# Nanobody variants against a bacterial arsenate reductase

The nanobody covers a largely acidic surface of arsenate reductase (glutaredoxin), where a short loop joins two helical segments beside hydrophobic strand residues. The structures, and every gain, loss or tie described here, are computational estimates rather than measurements.

Target: MEKVIIWHNPRCRKSREGLNYLKEKGIEPVIFDYLKEGIPADELADLIKKSGLPVEAFIRSNEKEYRELGLKGKSLTAEEFARIAANHPRLLQRPIVVYGDRVVLARPASEIDKLFT

Starting nanobody: QVQLQESGGGLVQAGGSLKLSCTASGLTDSIPMMGWFRQIARKKREFVASINRRTGYTNYLDSVKGRFIISRDDAKNTLYLQMNSLKPEDTAVYYCAANRGGRNVRTEDDYDYWGQGTQVTVSS

The two are predicted to dock like this:
């Protein structure tokens, strides 16, 4: 049976809204606290590709690390960004919600509905 | 204290199968990644496969993809490696490994805890 997984930051309002949205739908997801547990780069790269979204949607460009690493204006592949995010996890946009091969960024939380259509 | 113990190694003919087991104790929620490595002679341990204990996501060395299957039994705290279509090139000492959380999961330097290894020998 496929489980719903949320890449979660409990200190992020949007991430909490996504988790609550899942619970309101009667879904108890696997909660992956990627800041505490670490970001596996290969897994993140695959999720980005499966999402069909541009890599830039997953990058938090207002973070200090974005400027410090000189990322502005660079066209990054999913693999390249995932390696960066593994070492600089604050750069990762959240929450990412996964159901089988379907991946969404739950911003807004209603994007979660796309996992079940 | 994390302890890992491999079993299931042995001698098998080319084309055959073996299933390796790794029993684990002391794993915590902060140790999400487990994997299998192998070592031929005095070379560095080569990545074979990994699994994220939290998400179930798996990775494989390209040369074993489609032949090897990593899995877990959470109730038994046991990691498995099903090795099919074995080749003489797969001959090695196989190690179970775990880490505290991962940046990269494909090098031995990414893993903090190791078993003692189990020998797999594939004869032609």
């Amino acid at each position: 049976m496929e489980k719903v997984i949320i890449w979660h930051n409990p200190r992020c309002r949007k991430s909490r809204e996504g988790l609550n949205y899942l619970k309101e739908k009667g879904i108890e997801p696997v909660i992956f606290d990627y800041l505490k547990e670490g970001i596996p780069a290969d897994e993140l790269a695959d999720l980005i590709k499966k999402s069909g979204l541009p890599v830039e949607a997953f990058i938090r460009s207002n973070e200090k690390e974005y400027r410090e690493l000189g990322l502005k204006g660079k066209s990054l592949t999913a693999e390249e960004f995932a390696r960066i995010a593994a070492n600089h996890p604050r750069l990762l946009q959240r929450p990412i919600v996964v159901y089988g091969d379907r991946v969404v960024l739950a911003r807004p939380a209603s994007e979660i509905d796309k996992l079940f259509t | 204290q994390v302890q890992l113990q491999e079993s299931g190694g042995g001698l098998v003919q080319a084309g055959g199968s073996l299933k390796l087991s790794c029993t684990a104790s002391g794993l915590t929620d902060s140790i999400p990644m487990m994997g299998w490595f192998r070592q031929i002679a005095r070379k560095k341990r080569e990545f074979v496969a990994s699994i994220n204990r939290r998400t179930g996501y798996t990775n494989y060395l390209d040369s074993v993809k489609g032949r090897f299957i990593i899995s877990r039994d959470d109730a038994k705290n046991t990691l498995y490696l099903q090795m099919n279509s074995l080749k003489p090139e797969d001959t090695a000492v196989y190690y179970c490994a775990a880490n505290r959380g991962g940046r990269n999961v494909r090098t031995e330097d990414d893993y903090d805890y190791w078993g003692q290894g189990t020998q797999v020998t594939v004869s032609s």

Numbering is sequential along each chain, with no antibody scheme applied. Each variant is built on and compared with the current lead, initially the starting nanobody.

## P32F/G101R/N104P

Binder Pro32 in CDR1 rests against target Glu37, while CDR3 residues Gly101 and Asn104 only graze target Glu37 and Ala41, respectively. The variant is predicted to strengthen binding and becomes the current lead. The new phenylalanine packs against target Phe32, Glu37 and Pro40, Arg101 hydrogen-bonds to the target's Lys36 backbone, and Pro104 meets Ala41. Added nonpolar contact and the backbone bond may both contribute.

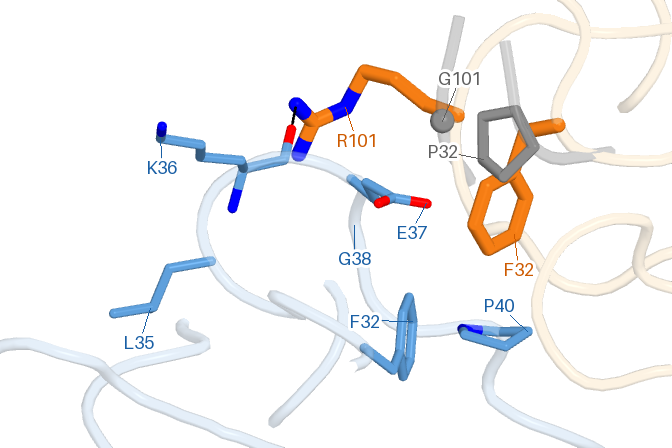
P32F and G101R near target Phe32, Lys36, Glu37 and Pro40, with old side chains gray, new ones orange and target residues blue. Each close-up shows one of several predicted models, with close polar atoms joined by dashes; the text goes by what most predictions agree on, which may be fewer bonds.

## F32D/R54E

Binder Phe32 covers target Phe32, Glu37 and Pro40. Arg54 in CDR2 lies against target Val30 and Phe32 and forms a salt bridge with Glu37. This pair of changes is far inferior by the score, and no reliable complex emerges. Both place a carboxylate near target Glu37, so repulsion is a likely cause.

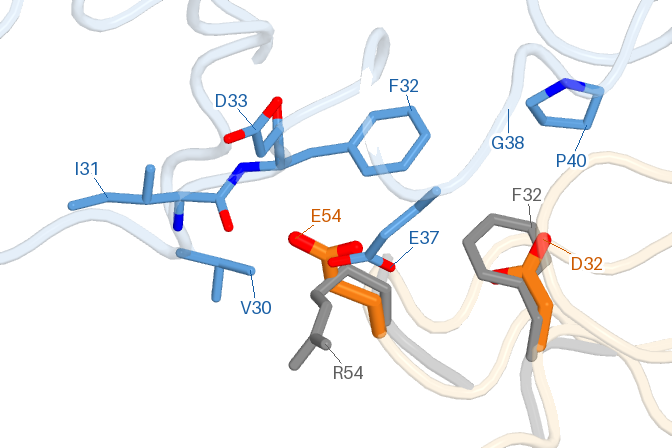
F32D and R54E laid onto the earlier design's pose, near target Val30, Phe32 and Glu37.

## N52Y/R101K/R103E

Asn52 in CDR2 hydrogen-bonds to target Glu43, Arg101 bonds to the Lys36 backbone, and Arg103 in CDR3 brushes target Ile39, Pro40 and Ala41. Predicted binding is essentially unchanged, and the current lead stays. Tyr52 packs against target Pro40 and hydrogen-bonds to Asp42, while Lys101 and Glu103 make no lasting contact. Binder Arg53 gains a salt bridge with Glu37, but binder Gly102 loses its backbone bond to that residue. Gains and losses appear to cancel.

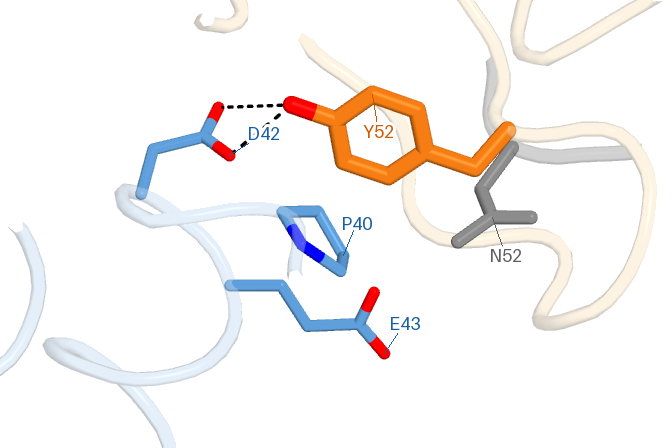
N52Y beside target Pro40, Asp42 and Glu43.

## F32T/R54I

Binder Phe32 again starts against target Phe32, Glu37 and Pro40, with Arg54 ion-paired to Glu37. The variant is superior by the score and becomes the current lead, retaining Arg101 and Pro104. Thr32 hydrogen-bonds to both the backbone and side chain of target Glu37. Ile54 packs against target Phe32 and Glu37, and binder Met33 gains contact with Pro40. Hydrogen bonding and compact nonpolar packing probably outweigh the lost salt bridge, though neither change is tested alone.

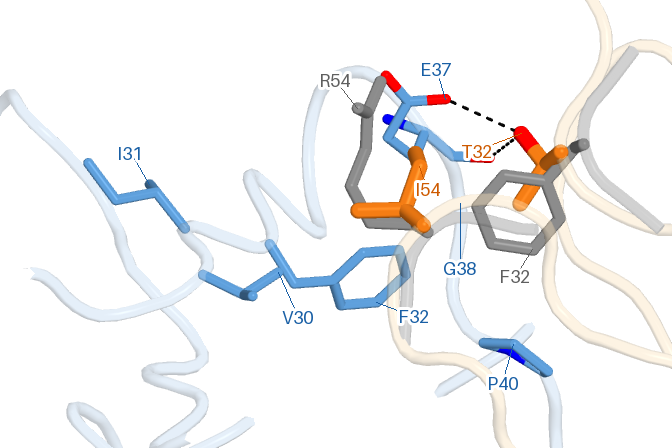
R54I and F32T near target Phe32, Glu37 and Pro40.

## T32E/T55D/R100F

Binder Thr32 bonds to target Glu37, which Arg100 in CDR3 only skims. Thr55 in CDR2 sits against target Ile5 and Phe32 and hydrogen-bonds to Glu43. Together the changes are predicted to weaken binding greatly, leaving the binder's placement uncertain. Carboxylates facing Glu37 and Glu43 would likely replace hydrogen bonds with repulsion.

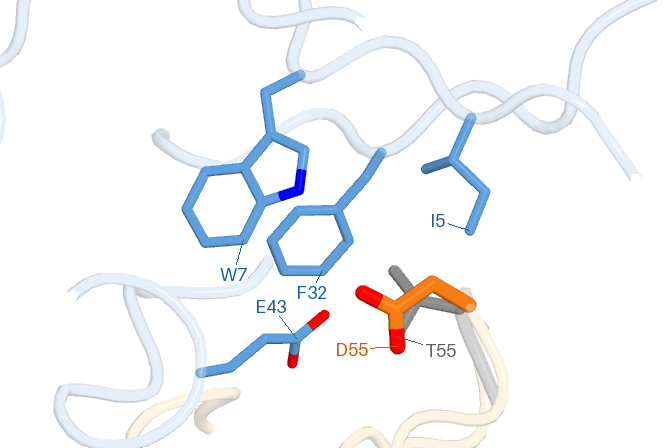
T55D laid onto the earlier design's pose, beside target Ile5, Phe32 and Glu43.

## T32F/Y57F/G102H

Binder Thr32 and the Gly102 backbone both bond to target Glu37. Tyr57 in CDR2 lies along target Glu43 and Asp46, hydrogen-bonding to the latter. By the score, the variant is far inferior. The binder's Phe32 recovers its earlier packing and His102 bonds to the target's Ile39 backbone, while Phe57 keeps its packing but cannot bond to Asp46. Binder Met33, Arg101 and Arg106 also lose their links to Pro40, Lys36 and Asp42, respectively. The new contacts apparently cannot offset these losses.

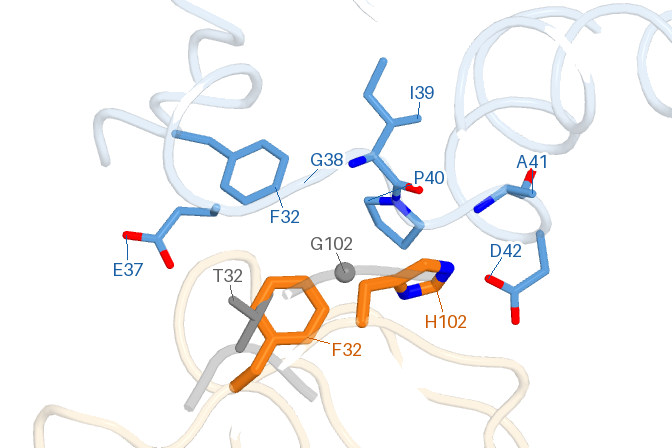
G102H and T32F near target Phe32, Glu37, Ile39 and Pro40.

## T32F/T55V

These binder threonines hydrogen-bond to target Glu37 and Glu43, respectively. Replacing them is predicted to weaken binding sharply, and no dependable binding mode is found. Valine is close to threonine in shape, which suggests that the missing hydroxyl matters, although the change at position 32 may share the responsibility.

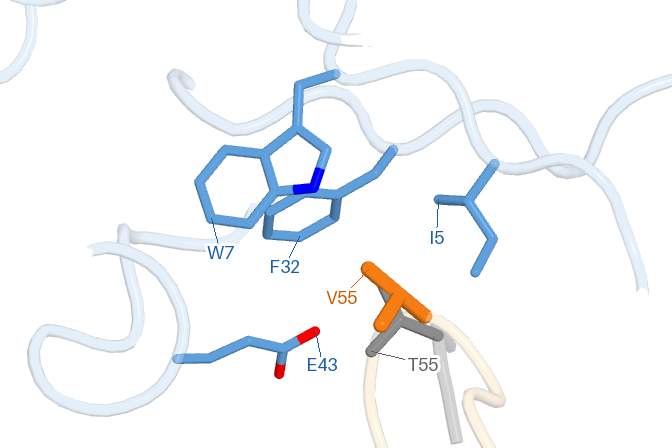
T55V near target Ile5, Phe32 and Glu43.

## T32F/T55V/Y57F

Binder Thr32, Thr55 and Tyr57 donate hydrogen bonds to target Glu37, Glu43 and Asp46, in that order. The combination is far inferior by the score and has no trustworthy placement. Covering carboxylates without supplying polar partners probably carries a desolvation cost.

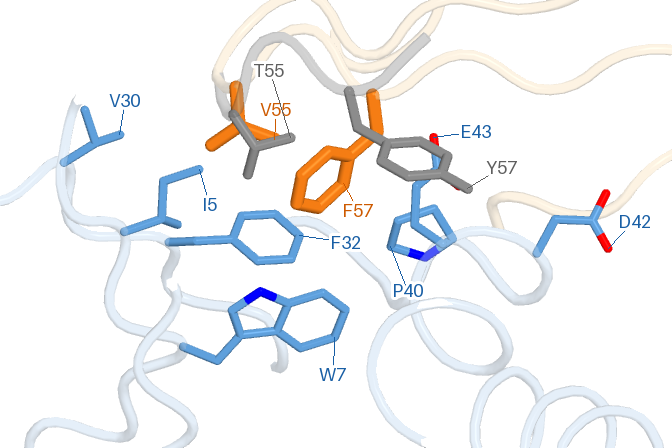
Y57F and T55V near target Ile5, Phe32, Asp42 and Glu43.

## T55V/Y57F

Here binder Thr32 is kept, and the changes remove only the CDR2 hydroxyls that engage target Glu43 and Asp46. A large weakening of binding is predicted, again without a well-defined complex. Thr32 thus appears unable to compensate for the loss of this pair.

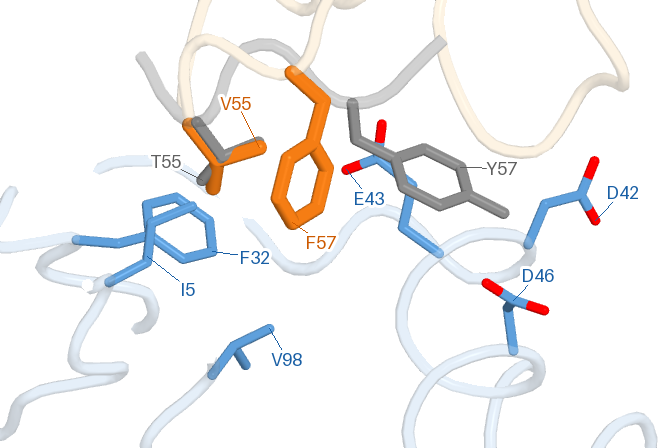
Y57F and T55V beside target Ile5, Glu43 and Asp46.

## S30D/Y57F/G102H

Ser30 in CDR1 has no persistent target contact, whereas Tyr57 bonds to target Asp46 and Gly102 to the Glu37 backbone. The variant proves far inferior by the score. Asp30 stays off the interface, Phe57 packs against target Asp42, Glu43 and Asp46, and His102 keeps the backbone bond while touching Gly38. Binder Asn59 gains a bond to Asp42, but Thr32 and Arg101 lose their bonds to the target backbone and Met33 leaves Pro40. The bulk of histidine may displace its neighbours, and the missing Tyr57 hydroxyl may add to the cost.

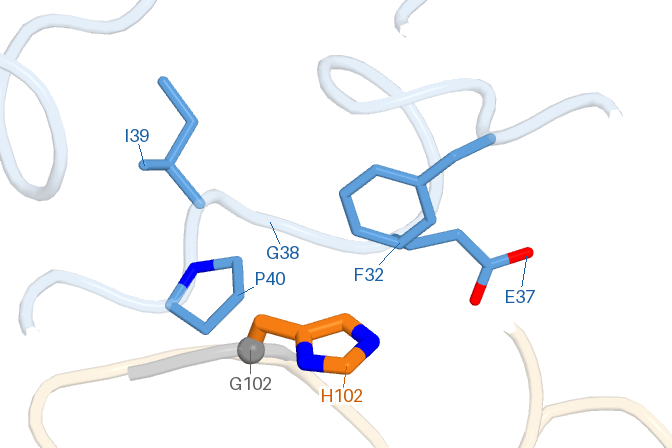
G102H near target Glu37, Gly38 and Ile39.

## N52K/R103L

Binder Asn52 bonds to target Glu43, and Arg103 lightly touches the stretch from Ile39 to Ala41. The changes are predicted to weaken binding severely, and the complex cannot be modelled with confidence. Lysine would seem to suit this acidic surface, and both positions tolerated other changes earlier, so the contacts do not explain the result.

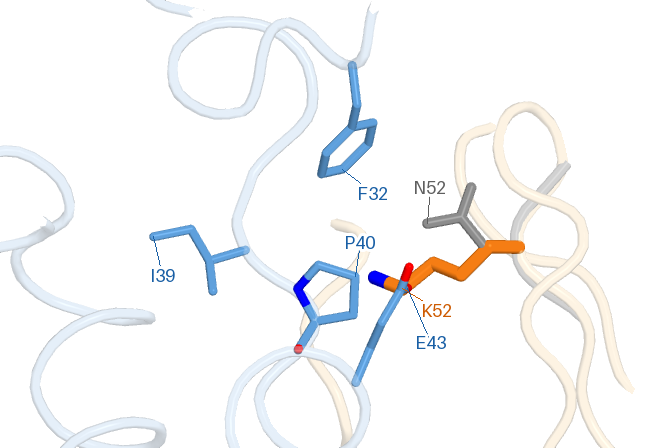
N52K laid onto the earlier design's pose, near target Pro40 and Glu43.

## I54Y/T55R

Binder Ile54 and Thr55 both lie against target Phe32, with Thr55 also reaching Ile5 and Glu43. This variant is far inferior by the score, with no settled orientation on the target. Adjacent large side chains may crowd the strand surface, despite arginine's favorable charge.

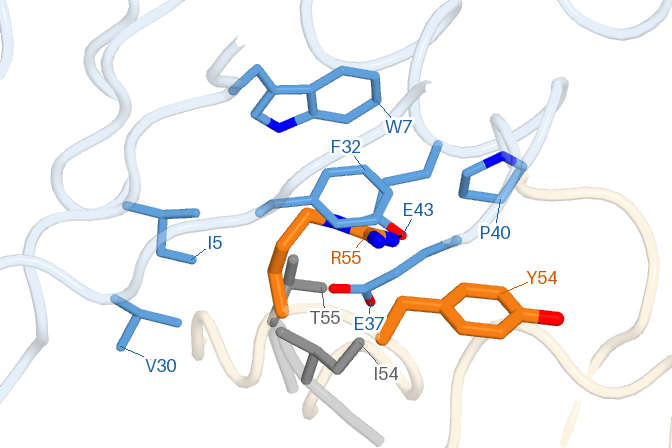
T55R and I54Y near target Ile5, Phe32, Glu37 and Glu43.

## T55I/R101S

Binder Thr55 bridges the target's hydrophobic strands and Glu43, while Arg101 bonds to the backbone of target Leu35 and Lys36. The pair is predicted to weaken binding substantially and yields no credible complex. Isoleucine cannot hydrogen-bond to Glu43, and serine is probably too short to stand in for arginine.

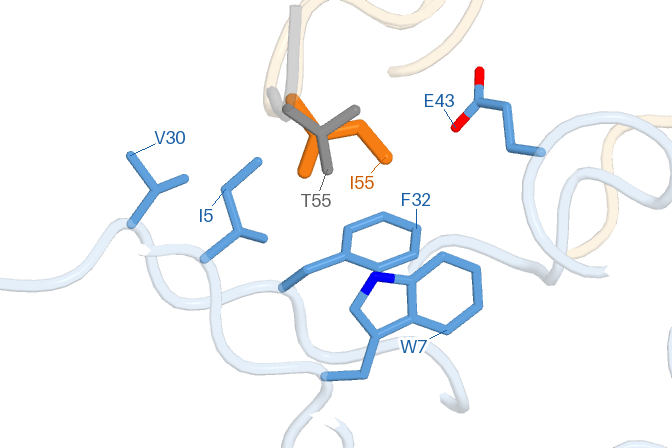
T55I beside target Ile5, Phe32 and Glu43.

## R101G/G102I/R103L

In this CDR3 segment, Arg101 and Gly102 bond to the target backbone between Leu35 and Glu37, and Arg103 makes only glancing contact. The variant is far inferior by the score, and its position on the target is unresolved. It removes both positive charges, and a branched side chain at 102 may distort a conformation that glycine allows.

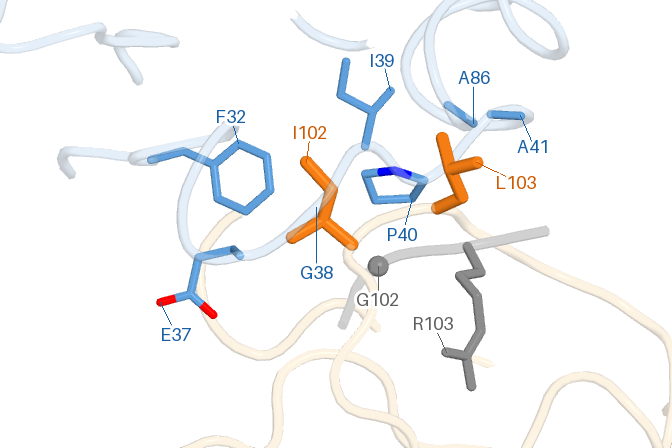
G102I and R103L laid onto the earlier design's pose, near target Glu37, Ile39, Pro40 and Ala41.

## T55A/N59R/P104I

Binder Thr55 contacts target Ile5, Phe32 and Glu43. Asn59 in CDR2 and Pro104 only brush target Asp42 and Ala41, respectively. These changes are predicted to weaken binding considerably. Arg59 forms salt bridges with Asp42 and Asp46, but Ala55 retains only target Phe32 and Ile104 makes no stable contact. Binder Tyr57 shifts from its Asp46 bond toward target Ile5 and Trp7, while Asn52 loses Glu43 and Met33 loses Pro40. The new ion pairs apparently do not make up for the disrupted CDR2 network.

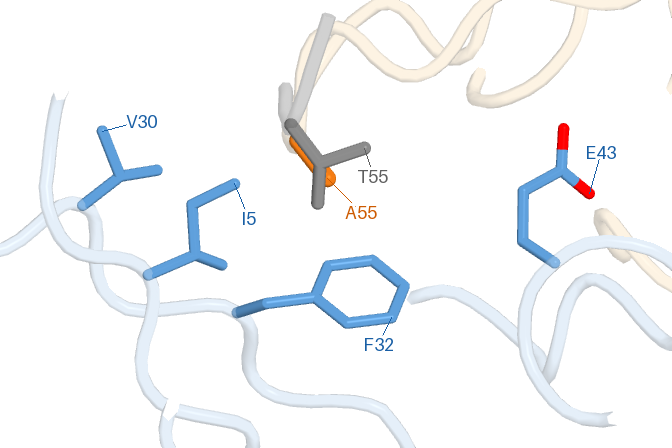
T55A near target Ile5, Phe32 and Glu43.

## The best design and what the target favors

The best design carries P32T/R54I/G101R/N104P. It is far superior to the start by the score, and its interface is predicted with moderate confidence.

Final nanobody: QVQLQESGGGLVQAGGSLKLSCTASGLTDSITMMGWFRQIARKKREFVASINRITGYTNYLDSVKGRFIISRDDAKNTLYLQMNSLKPEDTAVYYCAANRRGRPVRTEDDYDYWGQGTQVTVSS

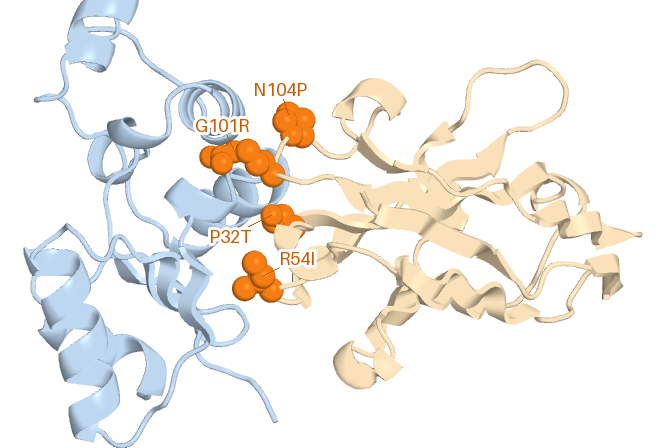
The whole final complex, with the target pale blue, the binder pale orange and side chains that differ from the start as orange spheres.

The predictions favor neutral hydrogen-bond donors facing the target's carboxylates: binder Thr32 at Glu37, Asn52 and Thr55 at Glu43, and Tyr57 at Asp46. Medium-sized hydrophobic side chains suit the nonpolar spots, with binder Ile54 on target Phe32 and Met33 on Pro40. In CDR3, the preferred arrangement has a long donor, Arg101, reaching the Leu35 and Lys36 backbone, glycine at 102 bonding to the Glu37 backbone, and Arg106 pairing with Asp42.

The predictions disfavor acidic residues at binder positions 32, 54 and 55, loss of the hydroxyl at 55 or 57, and bulk at 102. Every variant that replaces Thr55 is far inferior by the score, although each also carries other changes, so single-position effects remain inferences. Extra positive charge is not enough on this acidic surface, and the predictions favor keeping the existing hydrogen bonds intact.